# Editing a nanobody against a Devosia DUF559 protein

The target is a DUF559 domain-containing protein from Devosia.

Target sequence: MPPAEARLWNYLRSLKEQGFRFRRQVQLGPYYVDFGCHHPKLVIEVDGETHFTPEAIAYDNRRSELIRREGYRIARYSNLDIRDNLEGVATHLAAVLAALPPPLIPPHKGEGDDGTAASAATGF

Starting nanobody, numbered sequentially rather than by an antibody scheme: QVQLVESGGGSVQAGGSLRLSCAASGQTSSIDAFGWFRQAPGKEREGVAALGATVGPTYYADSVKGRFTVSLDNAKNTVYLQMNSLKPEDTALYYCAASVYYITFSFSGSGYDYWGQGTQVTVSA

Co-folded model of the target and the binder:
Amino acid sequence: MPPAEARLWNYLRSLKEQGFRFRRQVQLGPYYVDFGCHHPKLVIEVDGETHFTPEAIAYDNRRSELIRREGYRIARYSNLDIRDNLEGVATHLAAVLAALPPPLIPPHKGEGDDGTAASAATGF
Amino acid sequence: QVQLVESGGGSVQAGGSLRLSCAASGQTSSIDAFGWFRQAPGKEREGVAALGATVGPTYYADSVKGRFTVSLDNAKNTVYLQMNSLKPEDTALYYCAASVYYITFSFSGSGYDYWGQGTQVTVSA
């Protein structure tokens, strides 16, 4: 794994203690993404260069449309920013995660029917 | 396809204020991030401010923190850059940029797919 991607991955793994479970090389339809989290639905990609041809731009747009139709948002960070300013990238990502819908809490096995203060939302 | 048109540039004396506008048109509902950039003659283009269109924080370059404010009017699809306490070093061509489908943070301009033509800001001593 390239050094910039390894640095980002180590940070993402540390977020598990806050309830965010990222995975590497996640498949979404016919596409693979660098990192993905299901709750909240967030894709994170390391982007090394801009797209230079109309065909490459069109391909990236179709891929991104599919990912968004699956309910995911996409965050992209450059190799240079990850290498040279990981602290800024991490701060930005934390703000993105805080602004997205919070993770759904699965119902407790023995307490799912306790309806008083319990949230009605389940999803995982 | 998104089009961006900047306006509001001009000449002011040091200490003055200007407000730049960036009007977005086209498929604006797909925009996830805006940025303001500037390029002085003989210098590389640099990021000034970045703002999420729906989610994500606002960021400023250190050289403009406390003097510049970026905001978004969703009803008008217009991003503003309020520039106060202007300095001669702020003289540059100012660009608006947008990212479609991606929440991004970059002062190099990487990740922004759509760019305006720029509006000139000139600050005299």

All structures and binding outcomes here are computational estimates, not measurements.

## 1. I103K/T104V

Does I103K/T104V improve predicted affinity over the starting design, the first incumbent? No, it is far poorer. In the incumbent's CDR3, I103 rests against target R73 and V96 and pairs its backbone with I74 and R76, while binder T104 hydrogen-bonds to R76's backbone. The variant cannot be placed reliably. Burying a charge near R73 and losing the threonine hydroxyl are both plausible costs.

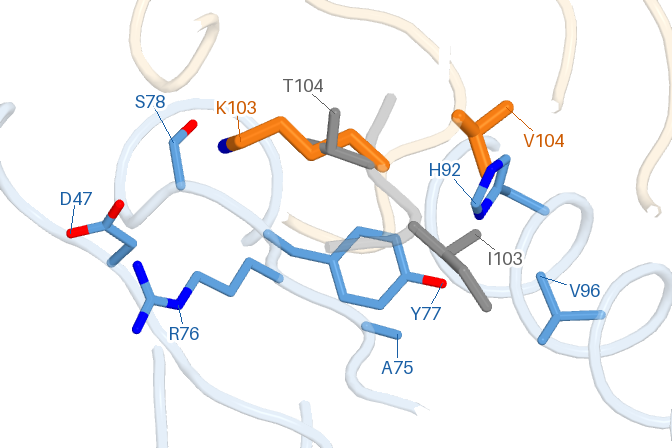
I103K/T104V laid onto the earlier pose near target R76 and V96, with old side chains gray, new ones orange and target residues blue. The close-ups each come from a single predicted structure, whose polar contacts are dashed; the text follows the consensus of the predictions, so the two can differ.

## 2. V55S/Y101F

Does V55S/Y101F leave predicted binding unchanged? No, it goes down. Binder V55, in CDR2, contacts target A99 and L100, while Y101 lies along a target helix and hydrogen-bonds to E65. No trustworthy pose emerges, but serine offers less hydrophobic surface and phenylalanine lacks a hydroxyl, so either edit could hurt.

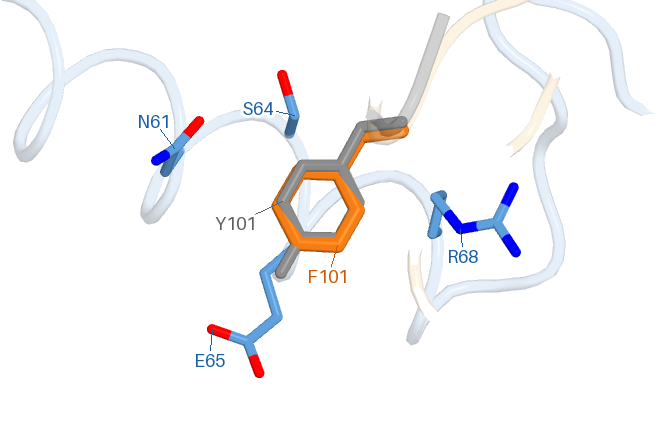
Y101F beside target N61, S64, E65 and R68.

## 3. Y101N

Is the Y101N variant predicted to bind more tightly than the incumbent? Yes, and it becomes the new incumbent. Asparagine gives up target N61 and E65, stays against S64 and R68, and hydrogen-bonds to R68. Elsewhere, binder F105 reaches target G88, and binder S106 bonds to target D81. A polar group may matter more than a ring at position 101.

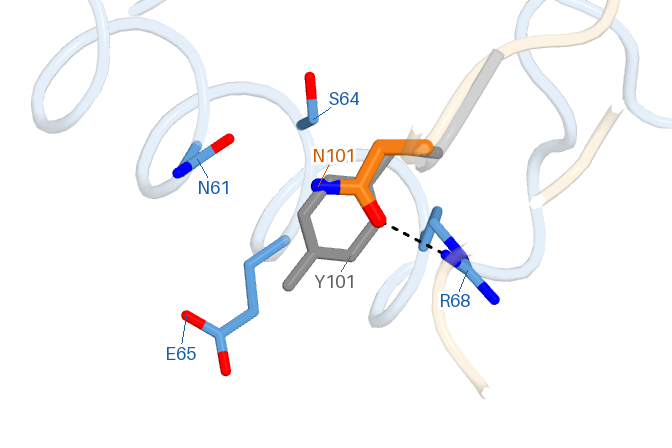
Y101N beside target N61, S64, E65 and R68.

## 4. Y102W/S106T

Does Y102W/S106T give better predicted affinity? No, much poorer. Binder Y102 lies against target I74 and R76, and S106 bonds to target D81. The variant's placement is uncertain; the larger indole may fit badly, or threonine's methyl may disturb that bond.

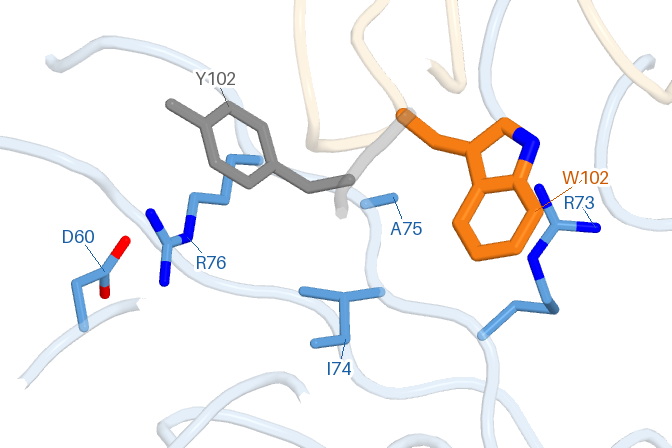
Y102W laid onto the earlier pose near target D60, I74 and R76.

## 5. T54A/P57K/Y102F

Is modelled binding unchanged by T54A/P57K/Y102F? No, it drops sharply. The edits remove the hydroxyl of binder T54, which bonds to target R73, put a charge where P57 meets target H92 and A95, and strip binder Y102 of its hydroxyl. Without a dependable pose or separate variants, the blame cannot be divided.

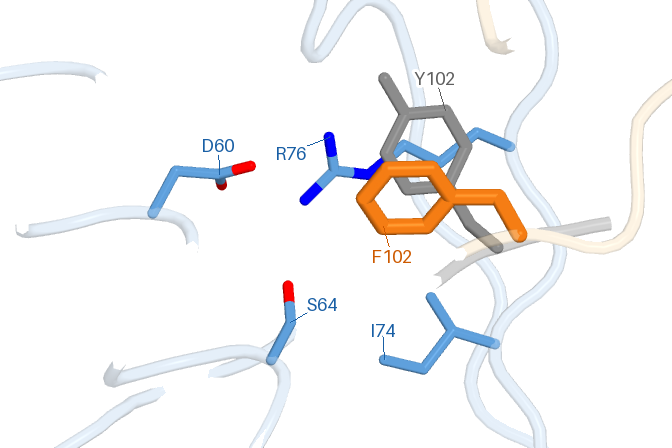
Y102F beside target D60, S64, I74 and R76.

## 6. Y102M

Is the Y102M variant expected to bind more tightly? No, predicted binding is weaker. Methionine touches target I74 and R76 just as tyrosine does, so the contacts do not explain the loss.

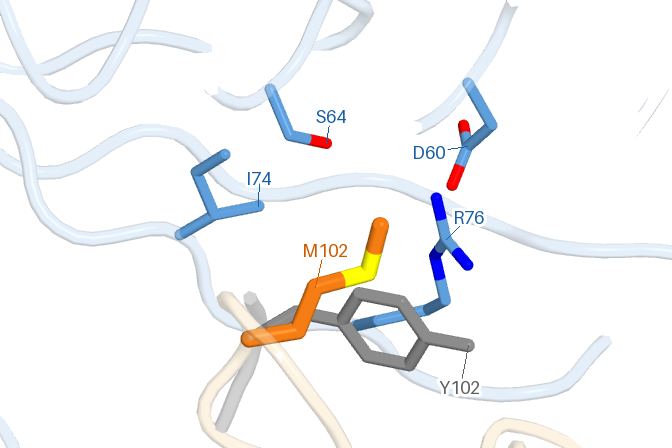
Y102M beside target D60, S64, I74 and R76.

## 7. Y102M/I103F/S108G

Does Y102M/I103F/S108G raise predicted affinity? Yes, and all three edits carry forward. Binder F103 keeps the backbone pairing and the contacts with target R73 and V96, and adds A75. M102 keeps tyrosine's partners, while binder position 108 loses a marginal contact with target D81.

The pose shifts: binder Y59 gains target G88 and F105 gains target Y77, while T54 loses target R73 and P57 leaves target H92 and A95. Since Y102M alone is unfavorable, fuller packing by F103 is a plausible source of the gain, though S108G may contribute.

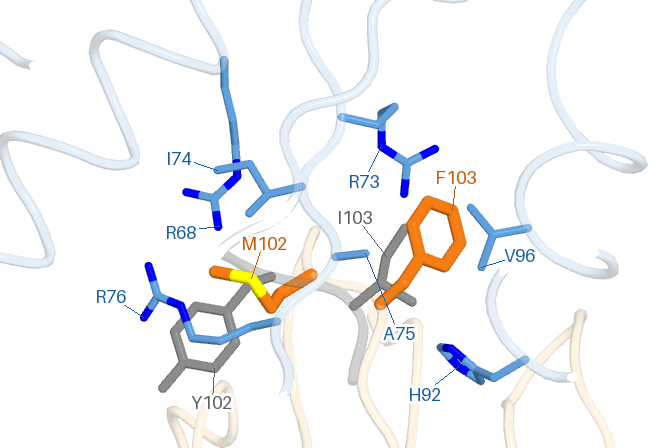
I103F and Y102M among target R73, I74, A75, R76 and V96.

## 8. M102Q/F103Y

Does M102Q/F103Y leave computed binding where it is? No, it falls steeply, and no reliable pose is found. Both edits add polar groups where the incumbent meets hydrophobic target residues: I74 for M102, and A75 and V96 for F103. Burying those groups without partners may be costly.

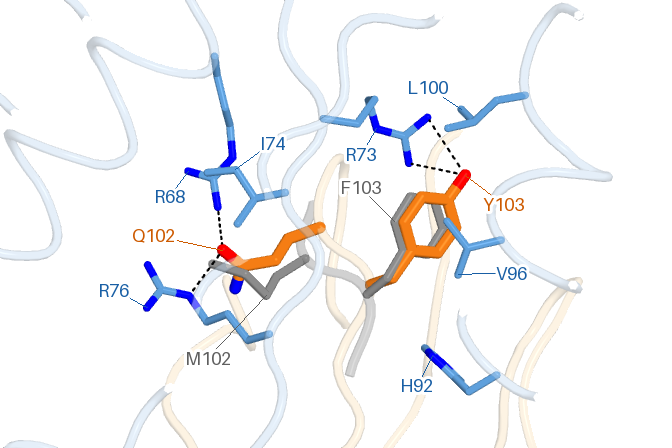
F103Y and M102Q near target R73, I74, R76 and V96.

## 9. G56K/Y59F/F103N

Does the G56K/Y59F/F103N variant bind more tightly in the prediction? No, far more weakly. Binder G56 only grazes target H92 and A95, Y59 bonds to the backbone of target G88 and H92, and F103 covers target A75 and V96. The variant has no settled pose. Trading the ring at 103 for a small amide is a likely cost, though it is not isolated.

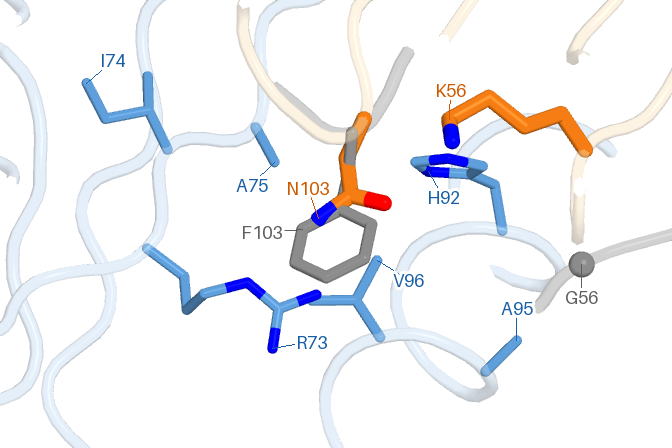
F103N and G56K near target A75, H92, A95 and V96.

## 10. V100A/F103L

Does V100A/F103L improve modelled affinity? No, it is far poorer. Binder V100 only brushes target R68, so suspicion falls on the well-embedded position 103, although no firm pose confirms this. Isoleucine serves there in earlier incumbents, which suggests that shape matters as well as hydrophobicity.

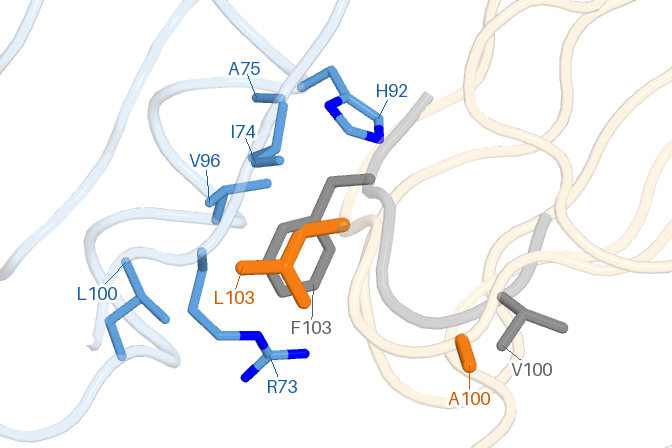
F103L and V100A with target R73, A75 and V96.

## 11. M102R/F105G

Does predicted binding hold steady with M102R/F105G? No, it drops greatly, leaving the pose unresolved. Glycine removes a ring that contacts target Y77, D81, G88, V89 and H92, and arginine brings a positive charge close to target R76. Either could account for the loss.

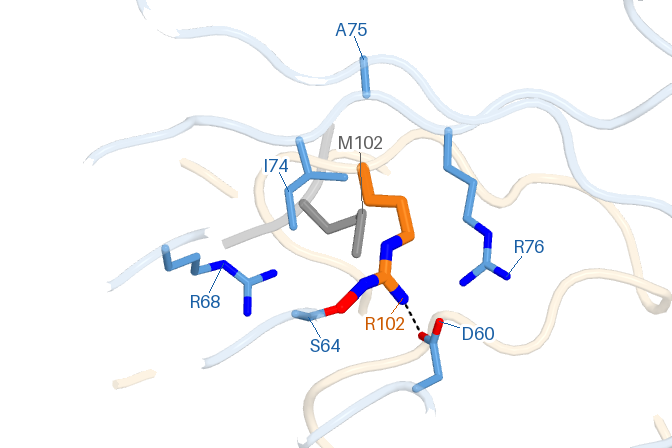
M102R near target D60, R68, I74 and R76.

## 12. P57I/Y59N

Is the P57I/Y59N variant predicted to bind more tightly? Yes, and it takes over as incumbent. Binder P57 touches target T91, whereas I57 reaches H92 and A95. Binder N59 trades tyrosine's contacts with target G88 and H92 for a hydrogen bond to D81. Binder S106 gains a bond to the target's S78 backbone, while V55 and S110 lose packing against target A99 and D47, respectively. The new nonpolar contact, the new bonds or both may help.

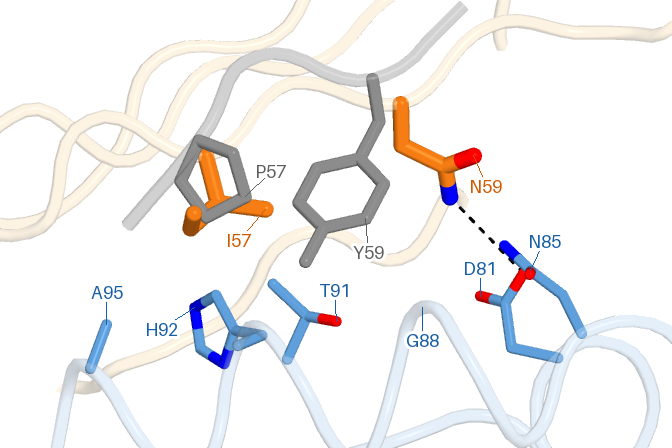
Y59N and P57I near target D81, G88, T91, H92 and A95.

## 13. V100W/S106Q

Does V100W/S106Q give better computed affinity? No, far poorer. Binder W100 gains contact with target S64 and E65 and a backbone hydrogen bond to R68, but Q106 loses serine's bonds to target S78 and D81. The pose shifts, and binder T104 releases the backbone of target R76. The added helix contact apparently cannot make up for these losses.

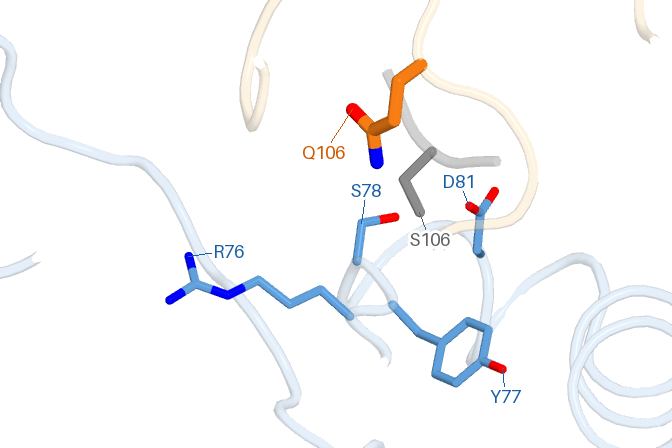
S106Q near target R76, Y77, S78 and D81.

## 14. N59K/V100D/M102W

Does N59K/V100D/M102W leave expected binding unchanged? No, it declines severely. The edits replace binder N59, which bonds to target D81, put an acid near target R68, and add bulk beside target I74 and R76. No credible pose shows which matters. Tryptophan at 102 also features in variant 4, hinting at crowding.

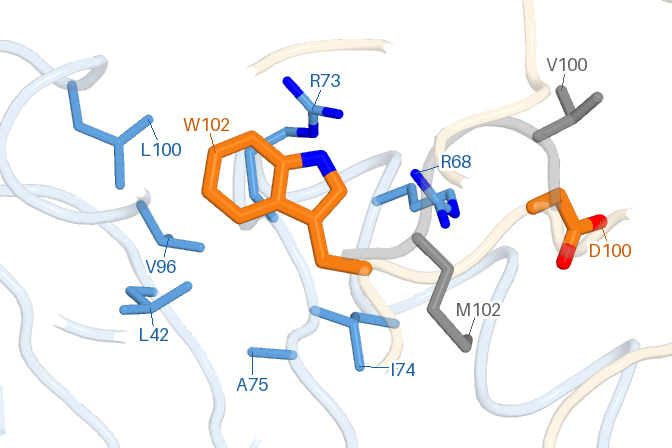
M102W and V100D with target R68, R73 and I74.

## 15. N59F/S110A

Is the N59F/S110A variant modelled to bind more tightly? Yes, and both edits are kept. Binder F59 exchanges the bond to target D81 for packing against G88 and H92. Binder A110 gives up serine's bond to target D47 and contact with F52, nestling against D47, Y77 and S78. The backbone of binder F107 now bonds to D81, while binder S106 loses its bond to S78. Nonpolar packing may suit both sites, though neither edit is isolated. F59's success here suggests it is not the main problem in variant 9.

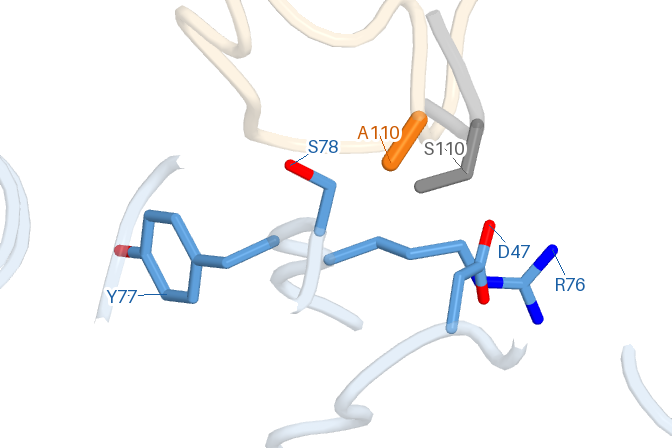
S110A near target D47, Y77 and S78, with the old binder laid onto the new pose.

## 16. G111L

Does G111L improve predicted affinity over the incumbent? No, it is poorer. Glycine scarcely reaches target D47 and R76, while leucine presses against both and Y77. However, binder F59 moves from target G88 and H92 to N85, and A110 loses target D47. These disruptions may outweigh both the added contact and a new bond from binder T104's backbone to H92.

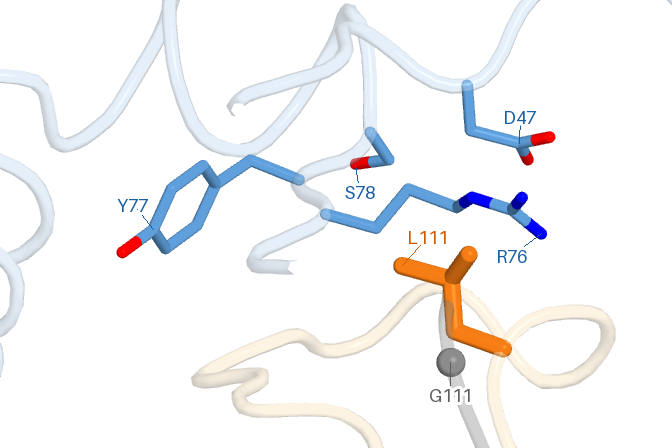
G111L beside target D47, R76, Y77 and S78.

## What the predictions favor

The best design is variant 15, which carries P57I/Y59F/Y101N/Y102M/I103F/S108G/S110A and is predicted to bind far better than the start, with a confidently modelled interface.

Final sequence: QVQLVESGGGSVQAGGSLRLSCAASGQTSSIDAFGWFRQAPGKEREGVAALGATVGITFYADSVKGRFTVSLDNAKNTVYLQMNSLKPEDTALYYCAASVNMFTFSFGGAGYDYWGQGTQVTVSA

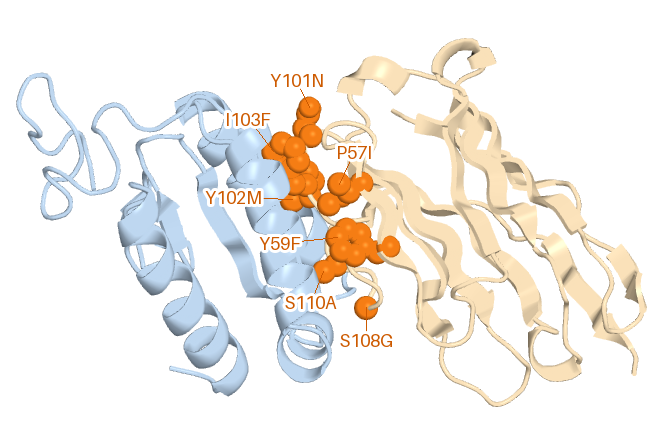
The final complex, with the target pale blue, the binder pale orange and side chains that differ from the start as orange spheres.

The predictions favor a CDR3 that pairs its backbone with the target strand at I74 and R76. Phenylalanines carry the hydrophobic center, with binder F103 against target A75 and V96, and F105 against target Y77, G88, V89 and H92. Small polar binder residues surround them: N101 meets target R68, T104 bonds to the backbone of target R76, and S106 bonds to target D81. Binder D32 retains a salt bridge with target R73.

Further out, the favored binder side chains are nonpolar, with V55, I57 and F59 along the target helix bearing H92, and a small A110 beside target Y77. Methionine is tolerated at binder position 102, although tyrosine does better in the direct comparison.

The predictions disfavor leucine at binder position 111. On the less direct evidence of combined edits, they also argue against polar residues or leucine at 103, tryptophan at 102, losing the ring at 105 and enlarging S106.